Substitutions in a minibinder against a geranylgeranyl reductase family protein

The starting design was an 84-residue minibinder directed at a geranylgeranyl reductase family protein from Actinomycetes. Its first strand paired with a target strand, while its helices lay against neighbouring helices, strands and loops. All structures and effects on binding described here were computed predictions, and none was measured.

Target sequence: MALGAGAQPLEGARAVDVERDGDRVTGVVFRRPDESTATVRCDRLVVADGARSPLGRVLGREWHRDTAYGVAARGYIASGRSDDEWISSHLELRGEDGELLSGYGWVFPLGDGEVNVGVGTLATERRPADVRLRSLLDLYADLRRDEWQFDGAVRAPASALLPMGGAVSGVAGRNWALIGDAAGCVNPLNGEGIDYGLETGRSVVELLGTDDWTGAWPAVLRRHYGEAFSIARRLAGLLTVPRLLPAAGPVGMRSRALMTVALRVMGNLVTEADRDVVARAWRLAGRLSVRLDHRAPFS

Starting binder sequence: MARGFFALDIQVRPRRRGDRLVVQVRILNPRIRRFFTRELRERFIRRNRRSLIQLARYALFGSRRGRRILRRGRIRSVEIEFVD

The two are predicted to dock like this:
Amino acid sequence: MALGAGAQPLEGARAVDVERDGDRVTGVVFRRPDESTATVRCDRLVVADGARSPLGRVLGREWHRDTAYGVAARGYIASGRSDDEWISSHLELRGEDGELLSGYGWVFPLGDGEVNVGVGTLATERRPADVRLRSLLDLYADLRRDEWQFDGAVRAPASALLPMGGAVSGVAGRNWALIGDAAGCVNPLNGEGIDYGLETGRSVVELLGTDDWTGAWPAVLRRHYGEAFSIARRLAGLLTVPRLLPAAGPVGMRSRALMTVALRVMGNLVTEADRDVVARAWRLAGRLSVRLDHRAPFS
Amino acid sequence: MARGFFALDIQVRPRRRGDRLVVQVRILNPRIRRFFTRELRERFIRRNRRSLIQLARYALFGSRRGRRILRRGRIRSVEIEFVD
């Protein structure tokens, strides 16, 4: 859509700063591949630069870690199955002491002798997983070594922290807004964000005719996502408690009714059109949860 | 990229059938798979369509096999299906 509508790409350039006149952004500073810089002037700025959101940080985005957030690490490893057709994920991520963590690992065949291997888990301020993330990646690769015919060590590891459930503030100014992952629009229960990125990209366009986005954009985000993100963050935090999943999981697996509820909630499959008791309870829980938040989503 | 629905022990792969791209989804854990009735599968596809297509695109552009699939001609539609 964008190129077909006349959009002009600036490929290879990285947004590193903004220029301002008072409270308005007037331009974006880009660093080119040859390390030179250029400024592109703008009347409006929409930032979609991902979870780390370097430009969002320049603009004043603040991430608040008092609710659950995602942590992930990935790398590359030699594999005899590098031409496998399946992209795979595996539940049962375990820590150094064998404890079950809420999270999963993945193997993404790349061809040419390598795969992308990674792990993702939930963390809180009290239980921060990011200090052990490299060890978790190596443990996961060892768990999958025979199955995936891994050879050698994981190379070029990289990690990322993922704000979730709208646990960010500073998502807009007079003429600029953060969308998608940059705004923390990520479901805390499953880490999904692609649909929120597209939805927020559509929603923010409706503000183009207004003069000041500072309050309007967070209000739109809270209206669409605030209640659902609030309750999902609380549940995600519970999932980081080490003994909860081992104690409750076997019991829940015996009940078809409980597993159906869990799959609907954890998969974000409850819709606004659903009228059953589970859907009504989930929506009520969200309304109550946001009133109990120390810091509501996008605040 | 390994976000969202991957917490379900799943596999995903793109396959080409004529001018259609079929994104196949498989639930690996049989104890979880038996709860995926036809209705739940349909809800899963509707909720995750964009994420599943994006994952398939990464697989297609990131592998030699995937790039061959793309070179066979124009793809006119994308379908998503569960397989066992």
């Amino acid at each position: 859509m964008a190129l077909g509508a006349g959009a002009q790409p600036l490929e290879g350039a990285r947004a590193v700063d903004v220029e301002r006149d008072g409270d308005r952004v007037t331009g974006v500073v880009f660093r080119r591949p040859d390390e030179s810089t250029a400024t592109v002037r703008c009347d409006r700025l929409v930032v979609a630069d991902g979870a780390r959101s370097p430009l969002g940080r320049v603009l004043g985005r603040e991430w608040h870690r008092d609710t659950a957030y995602g942590v992930a690490a990935r790398g590359y490893i030699a594999s005899g199955r590098s031409d496998d057709e399946w992209i795979s994920s595996h539940l049962e991520l375990r820590g150094e002491d064998g404890e079950l963590l809420s999270g999963y690992g993945w193997v993404f065949p790349l061809g040419d002798g390598e795969v992308n291997v990674g792990v993702g888990t939930l963390a809180t301020e009290r239980r921060p997983a990011d200090v052990r993330l490299r060890s978790l990646l190596d443990l996961y690769a060892d768990l999958r070594r025979d199955e995936w015919q891994f050879d050698g060590a994981v190379r070029a590891p990289a990690s990322a922290l993922l704000p979730m459930g709208g646990a960010v503030s500073g998502v807009a100014g007079r003429n600029w807004a953060l969308i998608g992952d940059a705004a923390g629009c990520v479901n805390p229960l499953n880490g999904e964000g692609i649909d929120y990125g597209l939805e927020t990209g559509r929603s923010v366009v409706e503000l183009l005719g207004t003069d000041d986005w500072t309050g309007a954009w967070p209000a739109v985000l809270r209206r669409h996502y605030g209640e659902a993100f609030s309750i999902a963050r609380r549940l995600a935090g519970l999932l980081t408690v080490p003994r909860l999943l081992p104690a409750a999981g076997p019991v829940g697996m015996r009940s078809r009714a409980l597993m159906t509820v869990a799959l609907r909630v954890m998969g974000n499959l409850v819709t606004e059109a659903d009228r059953d008791v589970v859907a009504r309870a989930w929506r009520l829980a969200g309304r109550l949860s946001v009133r109990l938040d120390h810091r509501a989503p996008f605040s | 990229m390994a976000r969202g629905f991957f917490a379900l022990d799943i596999q995903v792969r793109p396959r080409r059938r004529g001018d259609r791209l079929v994104v196949q989804v498989r639930i690996l854990n049989p104890r979880i798979r038996r709860f995926f009735t036809r209705e739940l599968r349909e809800r899963f596809i509707r909720r995750n369509r964009r994420s599943l297509i994006q994952l398939a695109r990464y697989a297609l552009f990131g592998s030699r096999r995937g790039r061959r699939i793309l070179r066979r001609g124009r793809i006119r539609s994308v379908e998503i299906e569960f397989v066992d």

Binder Ile10 and Val12 formed backbone hydrogen bonds with target Ser89 and Ile87, and binder Arg13, Arg15 and Arg65 formed salt bridges with target Glu85. Elsewhere, binder Phe35, Phe36 and Leu40 gathered around target Leu263.

The first design was p.Gly4Asn/p.Gln24Met/p.Gly62Met. Binder Gly4, in a loop, had shared a backbone hydrogen bond with target Asn190, while Gln24 and Gly62 had only grazed target Trp86 and Leu110. With these substitutions, the binder was predicted to bind far less readily. It could not be placed reliably, so no new contacts could explain the loss. Either glycine may have allowed a close approach that a side chain obstructed. The starting sequence remained the working design.

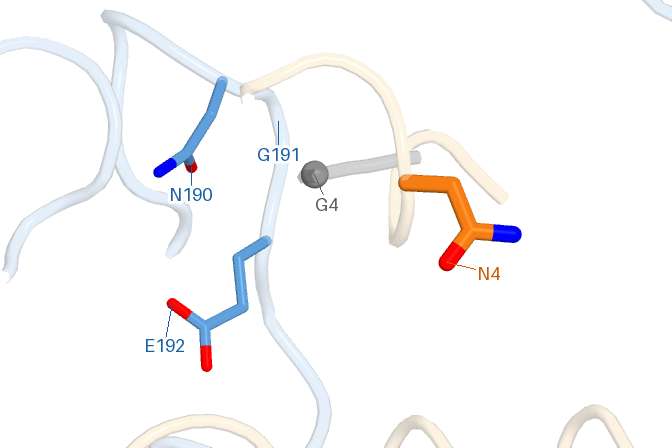
Binder p.Gly4Asn, overlaid on the earlier pose, near target Asn190, Gly191 and Glu192, with the old residue gray, the new one orange and target residues blue. Here and below, any dashes link polar atoms that lie close in one sampled model; the description keeps to bonds found in a majority of the models.

Next came p.Gly4His/p.Phe35Thr/p.Ser51Leu. Besides Gly4, this replaced Phe35 in the binder's first helix, which had rested against target Arg256, Met259 and Leu263, and Ser51 in the second, which had lightly touched target Glu192 and Ile194. Against the working design, the variant lost on predicted affinity and was dropped. Thr35 met target Met259, Thr260 and Leu263, but His4 lacked the bond to target Asn190 and Leu51 only brushed target Glu192. Binder Leu40 also lost its packing. These thinner contacts may explain the result, although no single substitution could be blamed.

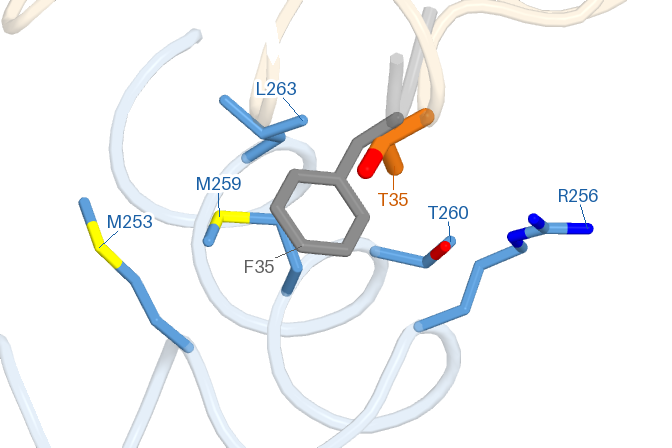
Binder p.Phe35Thr with target Arg256, Met259, Thr260 and Leu263.

The substitution p.Phe35Val removed the same aromatic ring from target Arg256, Met259 and Leu263, this time alone. The mutant looked like an improvement in predicted binding and became the working design. Val35 kept the contacts with target Arg256 and Met259. Binder Leu40 moved from target Leu263 to Arg264, binder Arg43 gained target Thr271, and binder Arg47 stopped packing against target Leu269. A compact hydrophobic side chain may have let the helices settle more favorably.

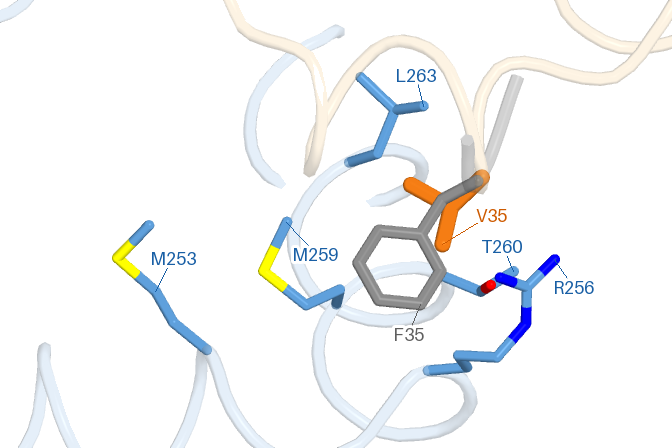
Binder p.Phe35Val with target Arg256, Met259, Thr260 and Leu263.

The following design added p.Arg3Thr/p.Val12Met/p.Ala59Trp. In the binder's opening loop, Arg3 had contacted target Leu162 and formed a salt bridge with target Asp181. Val12 had paired with the backbone of target Ile87, against which Ala59 of the second helix also lay. Given these substitutions, the variant was expected to surpass the working design in binding, and all three were carried forward. Thr3 only skimmed target Tyr104, Met12 preserved the strand pairing, and Trp59 kept target Ile87 while hydrogen bonding to the backbone of target Pro109. Binder Arg64 and Arg65 gained bonds to the backbones of target Leu110 and Asp83, although Arg65 lost its salt bridge. The indole, which offers both a broad surface and a hydrogen bond donor, was a plausible contributor, but this design did not isolate it.

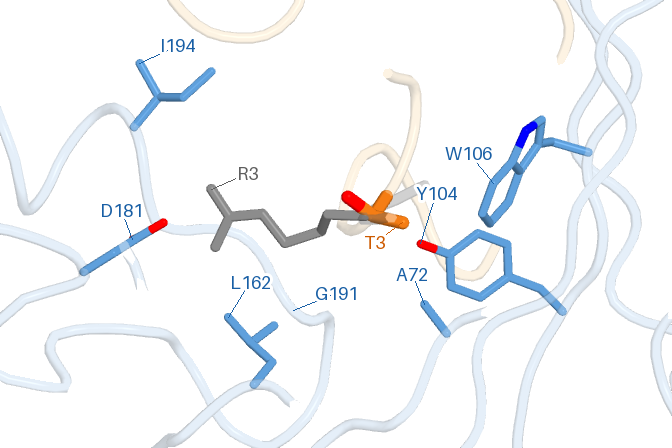
Binder p.Arg3Thr with target Tyr104, Trp106, Leu162 and Asp181.

With p.Met12Ile, the strand residue paired with target Ile87 changed again. The binder was predicted to bind about as before, and Met12 stayed. Ile12 made the same backbone hydrogen bond, which probably depended little on the choice between these hydrophobic side chains.

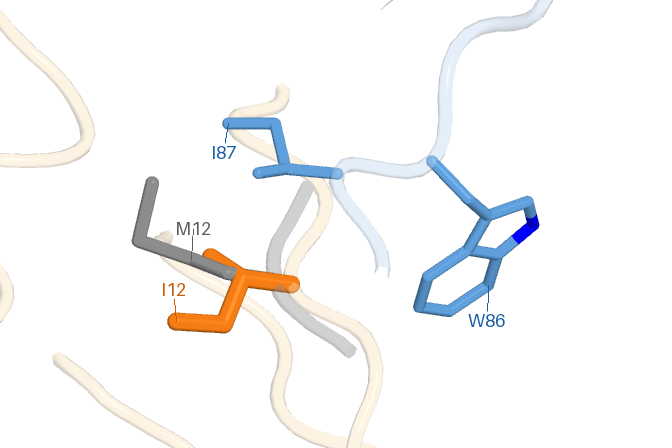
Binder p.Met12Ile with target Trp86 and Ile87.

In the binder's second helix, p.Arg50Phe replaced an arginine that had leaned on target Leu198, close to the like charge of target Arg202. The variant roughly tied with the working design on computed affinity and was not adopted. Phe50 retained target Leu198 and made a backbone hydrogen bond to target Asp195. Removing the apparent repulsion brought no clear benefit, suggesting that it had cost little.

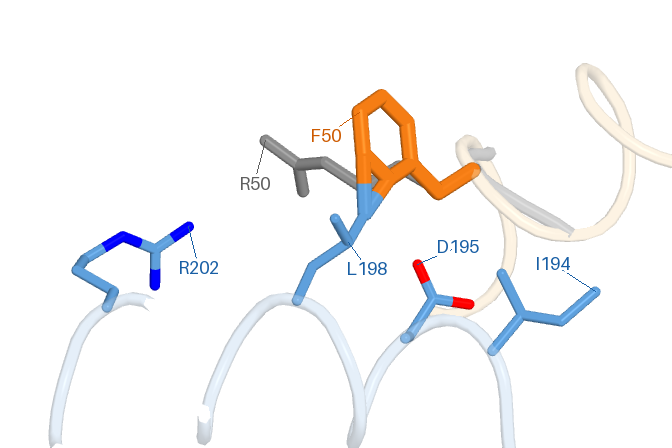
Binder p.Arg50Phe with target Asp195, Leu198 and Arg202.

Near the binder's amino terminus, p.Ala2Pro altered a loop residue lying against target Trp106. The modelled effect on binding looked neutral, and Ala2 was retained. Pro2 held that contact and added a backbone hydrogen bond to target Tyr104. The site apparently accepted either small nonpolar residue, with no evident reward for the extra bond.

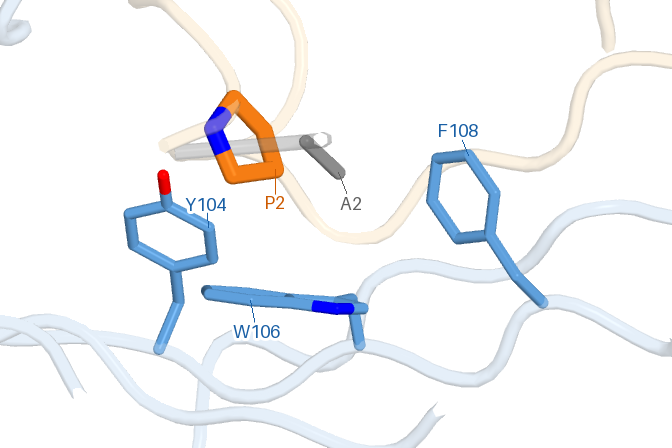
Binder p.Ala2Pro with target Tyr104, Trp106 and Phe108.

Another design combined p.Gln11Leu/p.Arg26Trp/p.Leu55Trp. Binder strand residues Gln11 and Arg26 had both contacted target Trp86, with Gln11 also hydrogen bonding to target Ser88, and helical Leu55 had met target Phe108. The variant was expected to fall far short of the working design in binding and was set aside. All three new residues maintained the packing, and Trp55 also reached target Tyr104, but Leu11 could not supply the side-chain hydrogen bond. That loss, or the strain of fitting two bulky rings, may have outweighed the added contacts.

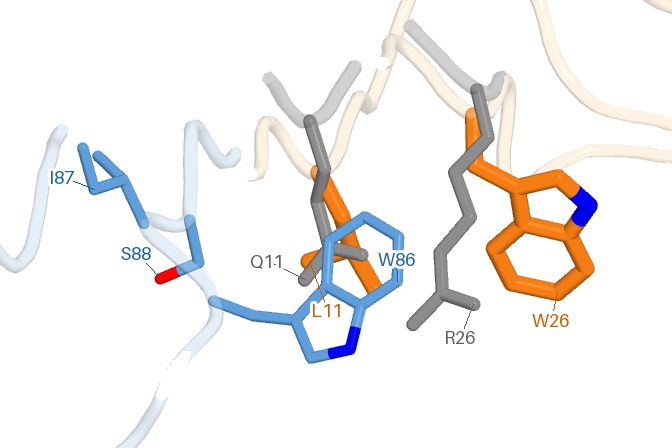
Binder p.Gln11Leu/p.Arg26Trp with target Trp86, Ile87 and Ser88.

The design p.Phe6Lys/p.Arg13Lys/p.Ser63Glu changed two loops and the first strand. Binder Phe6 had made a backbone hydrogen bond to target Ser89, Arg13 had engaged target Glu85 and Trp86, and Ser63 had sat against target Leu110. This binder was predicted to bind much less readily and was not kept. Lys13 preserved the salt bridge to target Glu85, but Lys6 lost the backbone bond and Glu63 scarcely reached target Leu110. The pose shifted, and binder Trp59 lost its bond to target Pro109. The new loop charges may have unsettled the fit, though their effects were not separated.

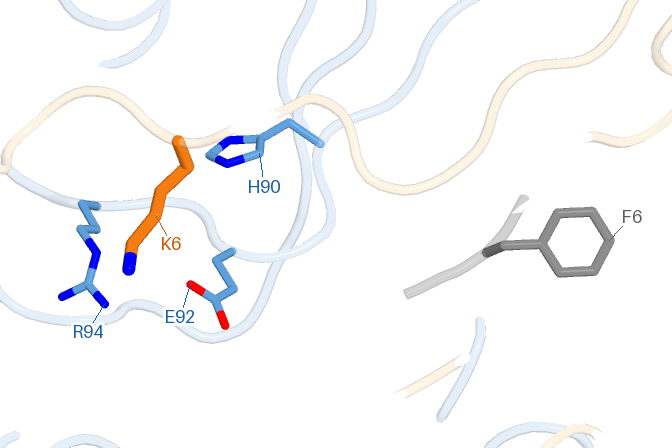
Binder p.Phe6Lys with target His90, Glu92 and Arg94, the earlier binder overlaid on the new pose.

The reversion p.Trp59Ala removed the indole that had touched target Ile87 and bonded to the backbone of target Pro109. Against the working design, it lost on predicted affinity, so Trp59 stayed. Ala59 still contacted target Ile87 but offered no side-chain donor. This isolated a contribution from the tryptophan, probably through its hydrogen bond, its larger surface or both.

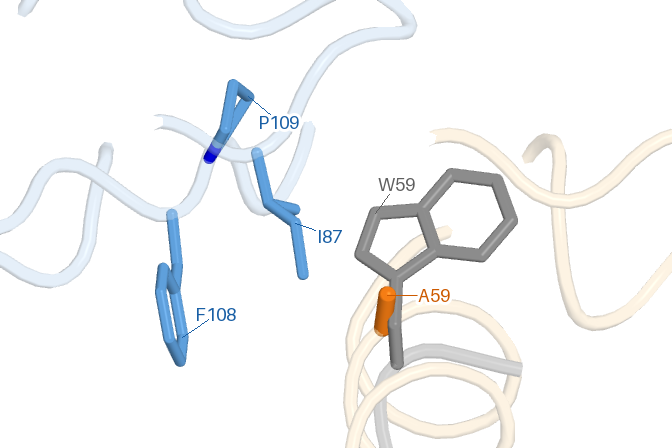
Binder p.Trp59Ala with target Ile87, Phe108 and Pro109.

The substitution p.Arg47Lys shortened a second-helix residue that had lain along target Asn268 and Leu269 and bonded to the backbone of the former. In predicted binding the mutant looked essentially unchanged, and Arg47 was retained. Lys47 gave up the packing but kept the hydrogen bond, suggesting that either long, positively charged donor could serve.

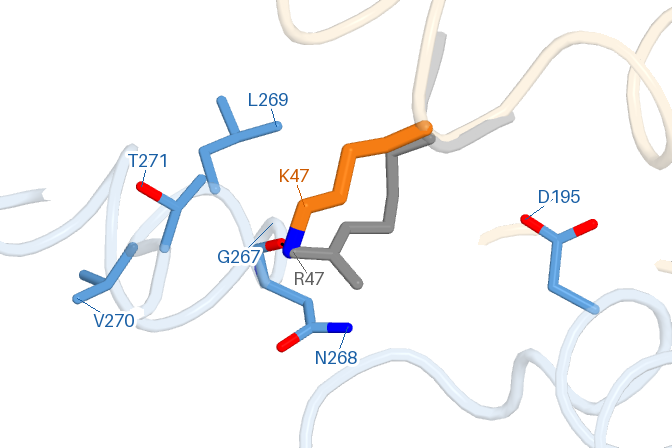
Binder p.Arg47Lys with target Asn268, Leu269 and Val270.

That substitution recurred in p.Phe6Tyr/p.Leu28Trp/p.Arg47Lys. Binder Phe6 had bonded through its backbone to target Ser89, and loop residue Leu28 had made only glancing contact with target Ser89 and His90. The variant was expected to bind far more weakly than the working design and was discarded. Neither Tyr6 nor Trp28 held a consistent target contact, and Lys47 lay against target Leu269 without the bond to target Asn268. Because Lys47 alone had been tolerated, the loss probably arose from one or both loop substitutions, or from the combination.

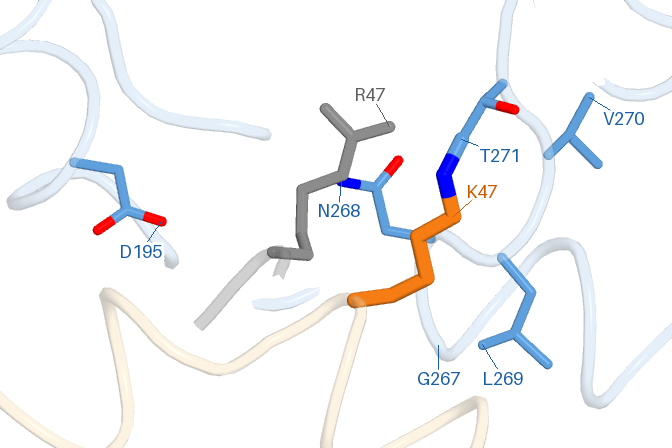
Binder p.Arg47Lys in the triple variant, with target Asn268, Leu269 and Val270.

The design p.Phe6Tyr/p.Asp9Asn/p.Arg13Tyr altered the pairing strand and the loop before it. Binder Phe6 and Asp9 had hydrogen bonded to target Ser89 and Leu91, and Arg13 had formed a salt bridge with target Glu85. The binder was predicted to engage the target far less readily, leaving the working design unchanged. In a shifted pose, Tyr6 lay against target Met266 and Gly267, Asn9 kept its predecessor's contacts, and Tyr13 made a hydrogen bond in place of the salt bridge. Displacement of the loop and loss of the charge pair were both plausible causes.

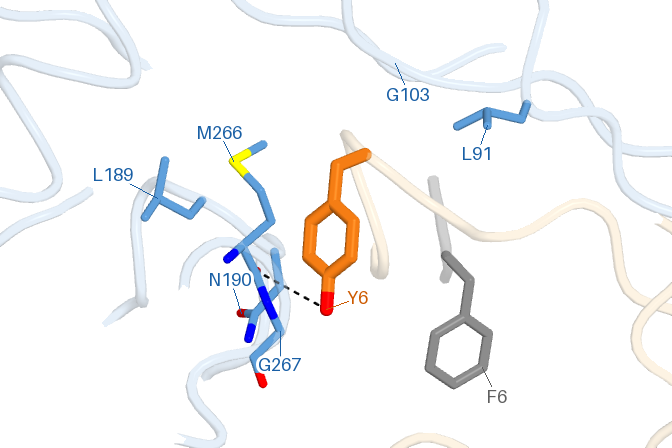
Binder p.Phe6Tyr with target Leu91, Met266 and Gly267, the earlier binder overlaid on the new pose.

Three helical positions changed in p.Arg43Met/p.Tyr58Met/p.Arg65Ile. Binder Arg43, though close to target Arg264, had formed a salt bridge with target Asp274 and bonded to the backbone of target Leu269. Tyr58 had rested on target Phe108, and Arg65 had contacted target Glu85 and bonded to the backbone of target Asp83. The variant lost to the working design on modelled affinity and was not retained. Met43 only brushed target Leu269, Met58 had no persistent partner, and Ile65 touched target Asp83 without a hydrogen bond. The combined loss of polar bonds and aromatic packing probably accounted for the decline.

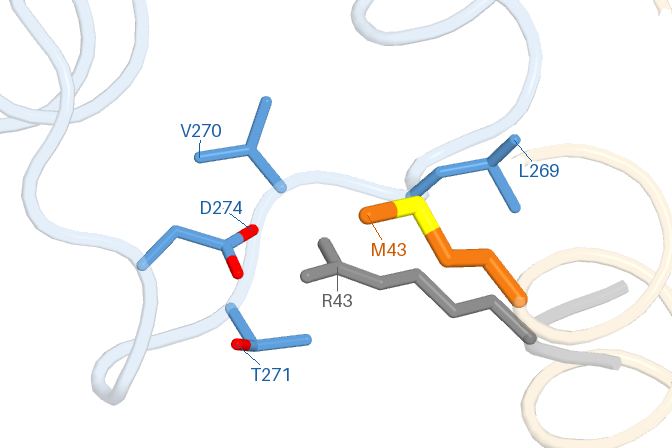
Binder p.Arg43Met with target Leu269, Thr271 and Asp274.

The best design overall carried p.Arg3Thr/p.Val12Met/p.Phe35Val/p.Ala59Trp. It was predicted to bind far better than the starting design, and its interface was modelled with confidence.

Final binder sequence: MATGFFALDIQMRPRRRGDRLVVQVRILNPRIRRVFTRELRERFIRRNRRSLIQLARYWLFGSRRGRRILRRGRIRSVEIEFVD

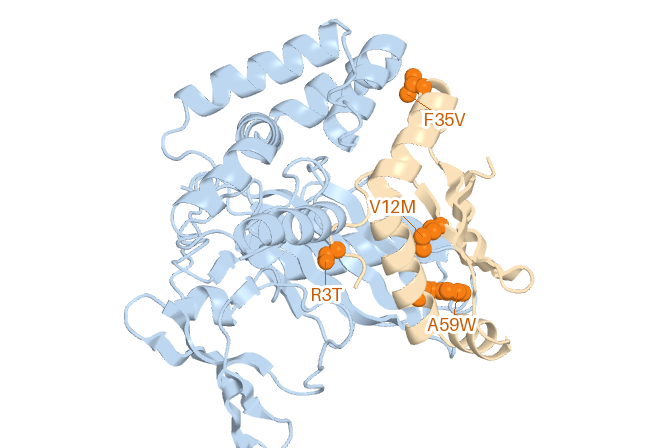
The final complex, with the target pale blue, the binder pale orange and the side chains of binder Thr3, Met12, Val35 and Trp59 as orange spheres.

Taken together, the predictions favored a binder that paired its backbone at positions 10 and 12 with target Ser89 and Ile87. The clearest side-chain preferences were a compact valine at binder position 35, against target Arg256 and Met259, and tryptophan at 59, reaching target Ile87 and Pro109. Binder position 12 accepted methionine or isoleucine, 47 arginine or lysine, 50 arginine or phenylalanine, and 2 alanine or proline.

Less certainly, since the evidence came from combined substitutions, the predictions favored keeping binder Gly4 and Phe6, a hydrogen-bonding side chain at 11 for target Ser88, an aromatic ring at 58 for target Phe108, and positive side chains at 13, 43 and 65 near target Glu85, Asp274 and Asp83. They disfavored combinations that exchanged those polar residues for hydrophobic ones, put charges at binder positions 6 and 63, or introduced tryptophan at 26, 28 or 55.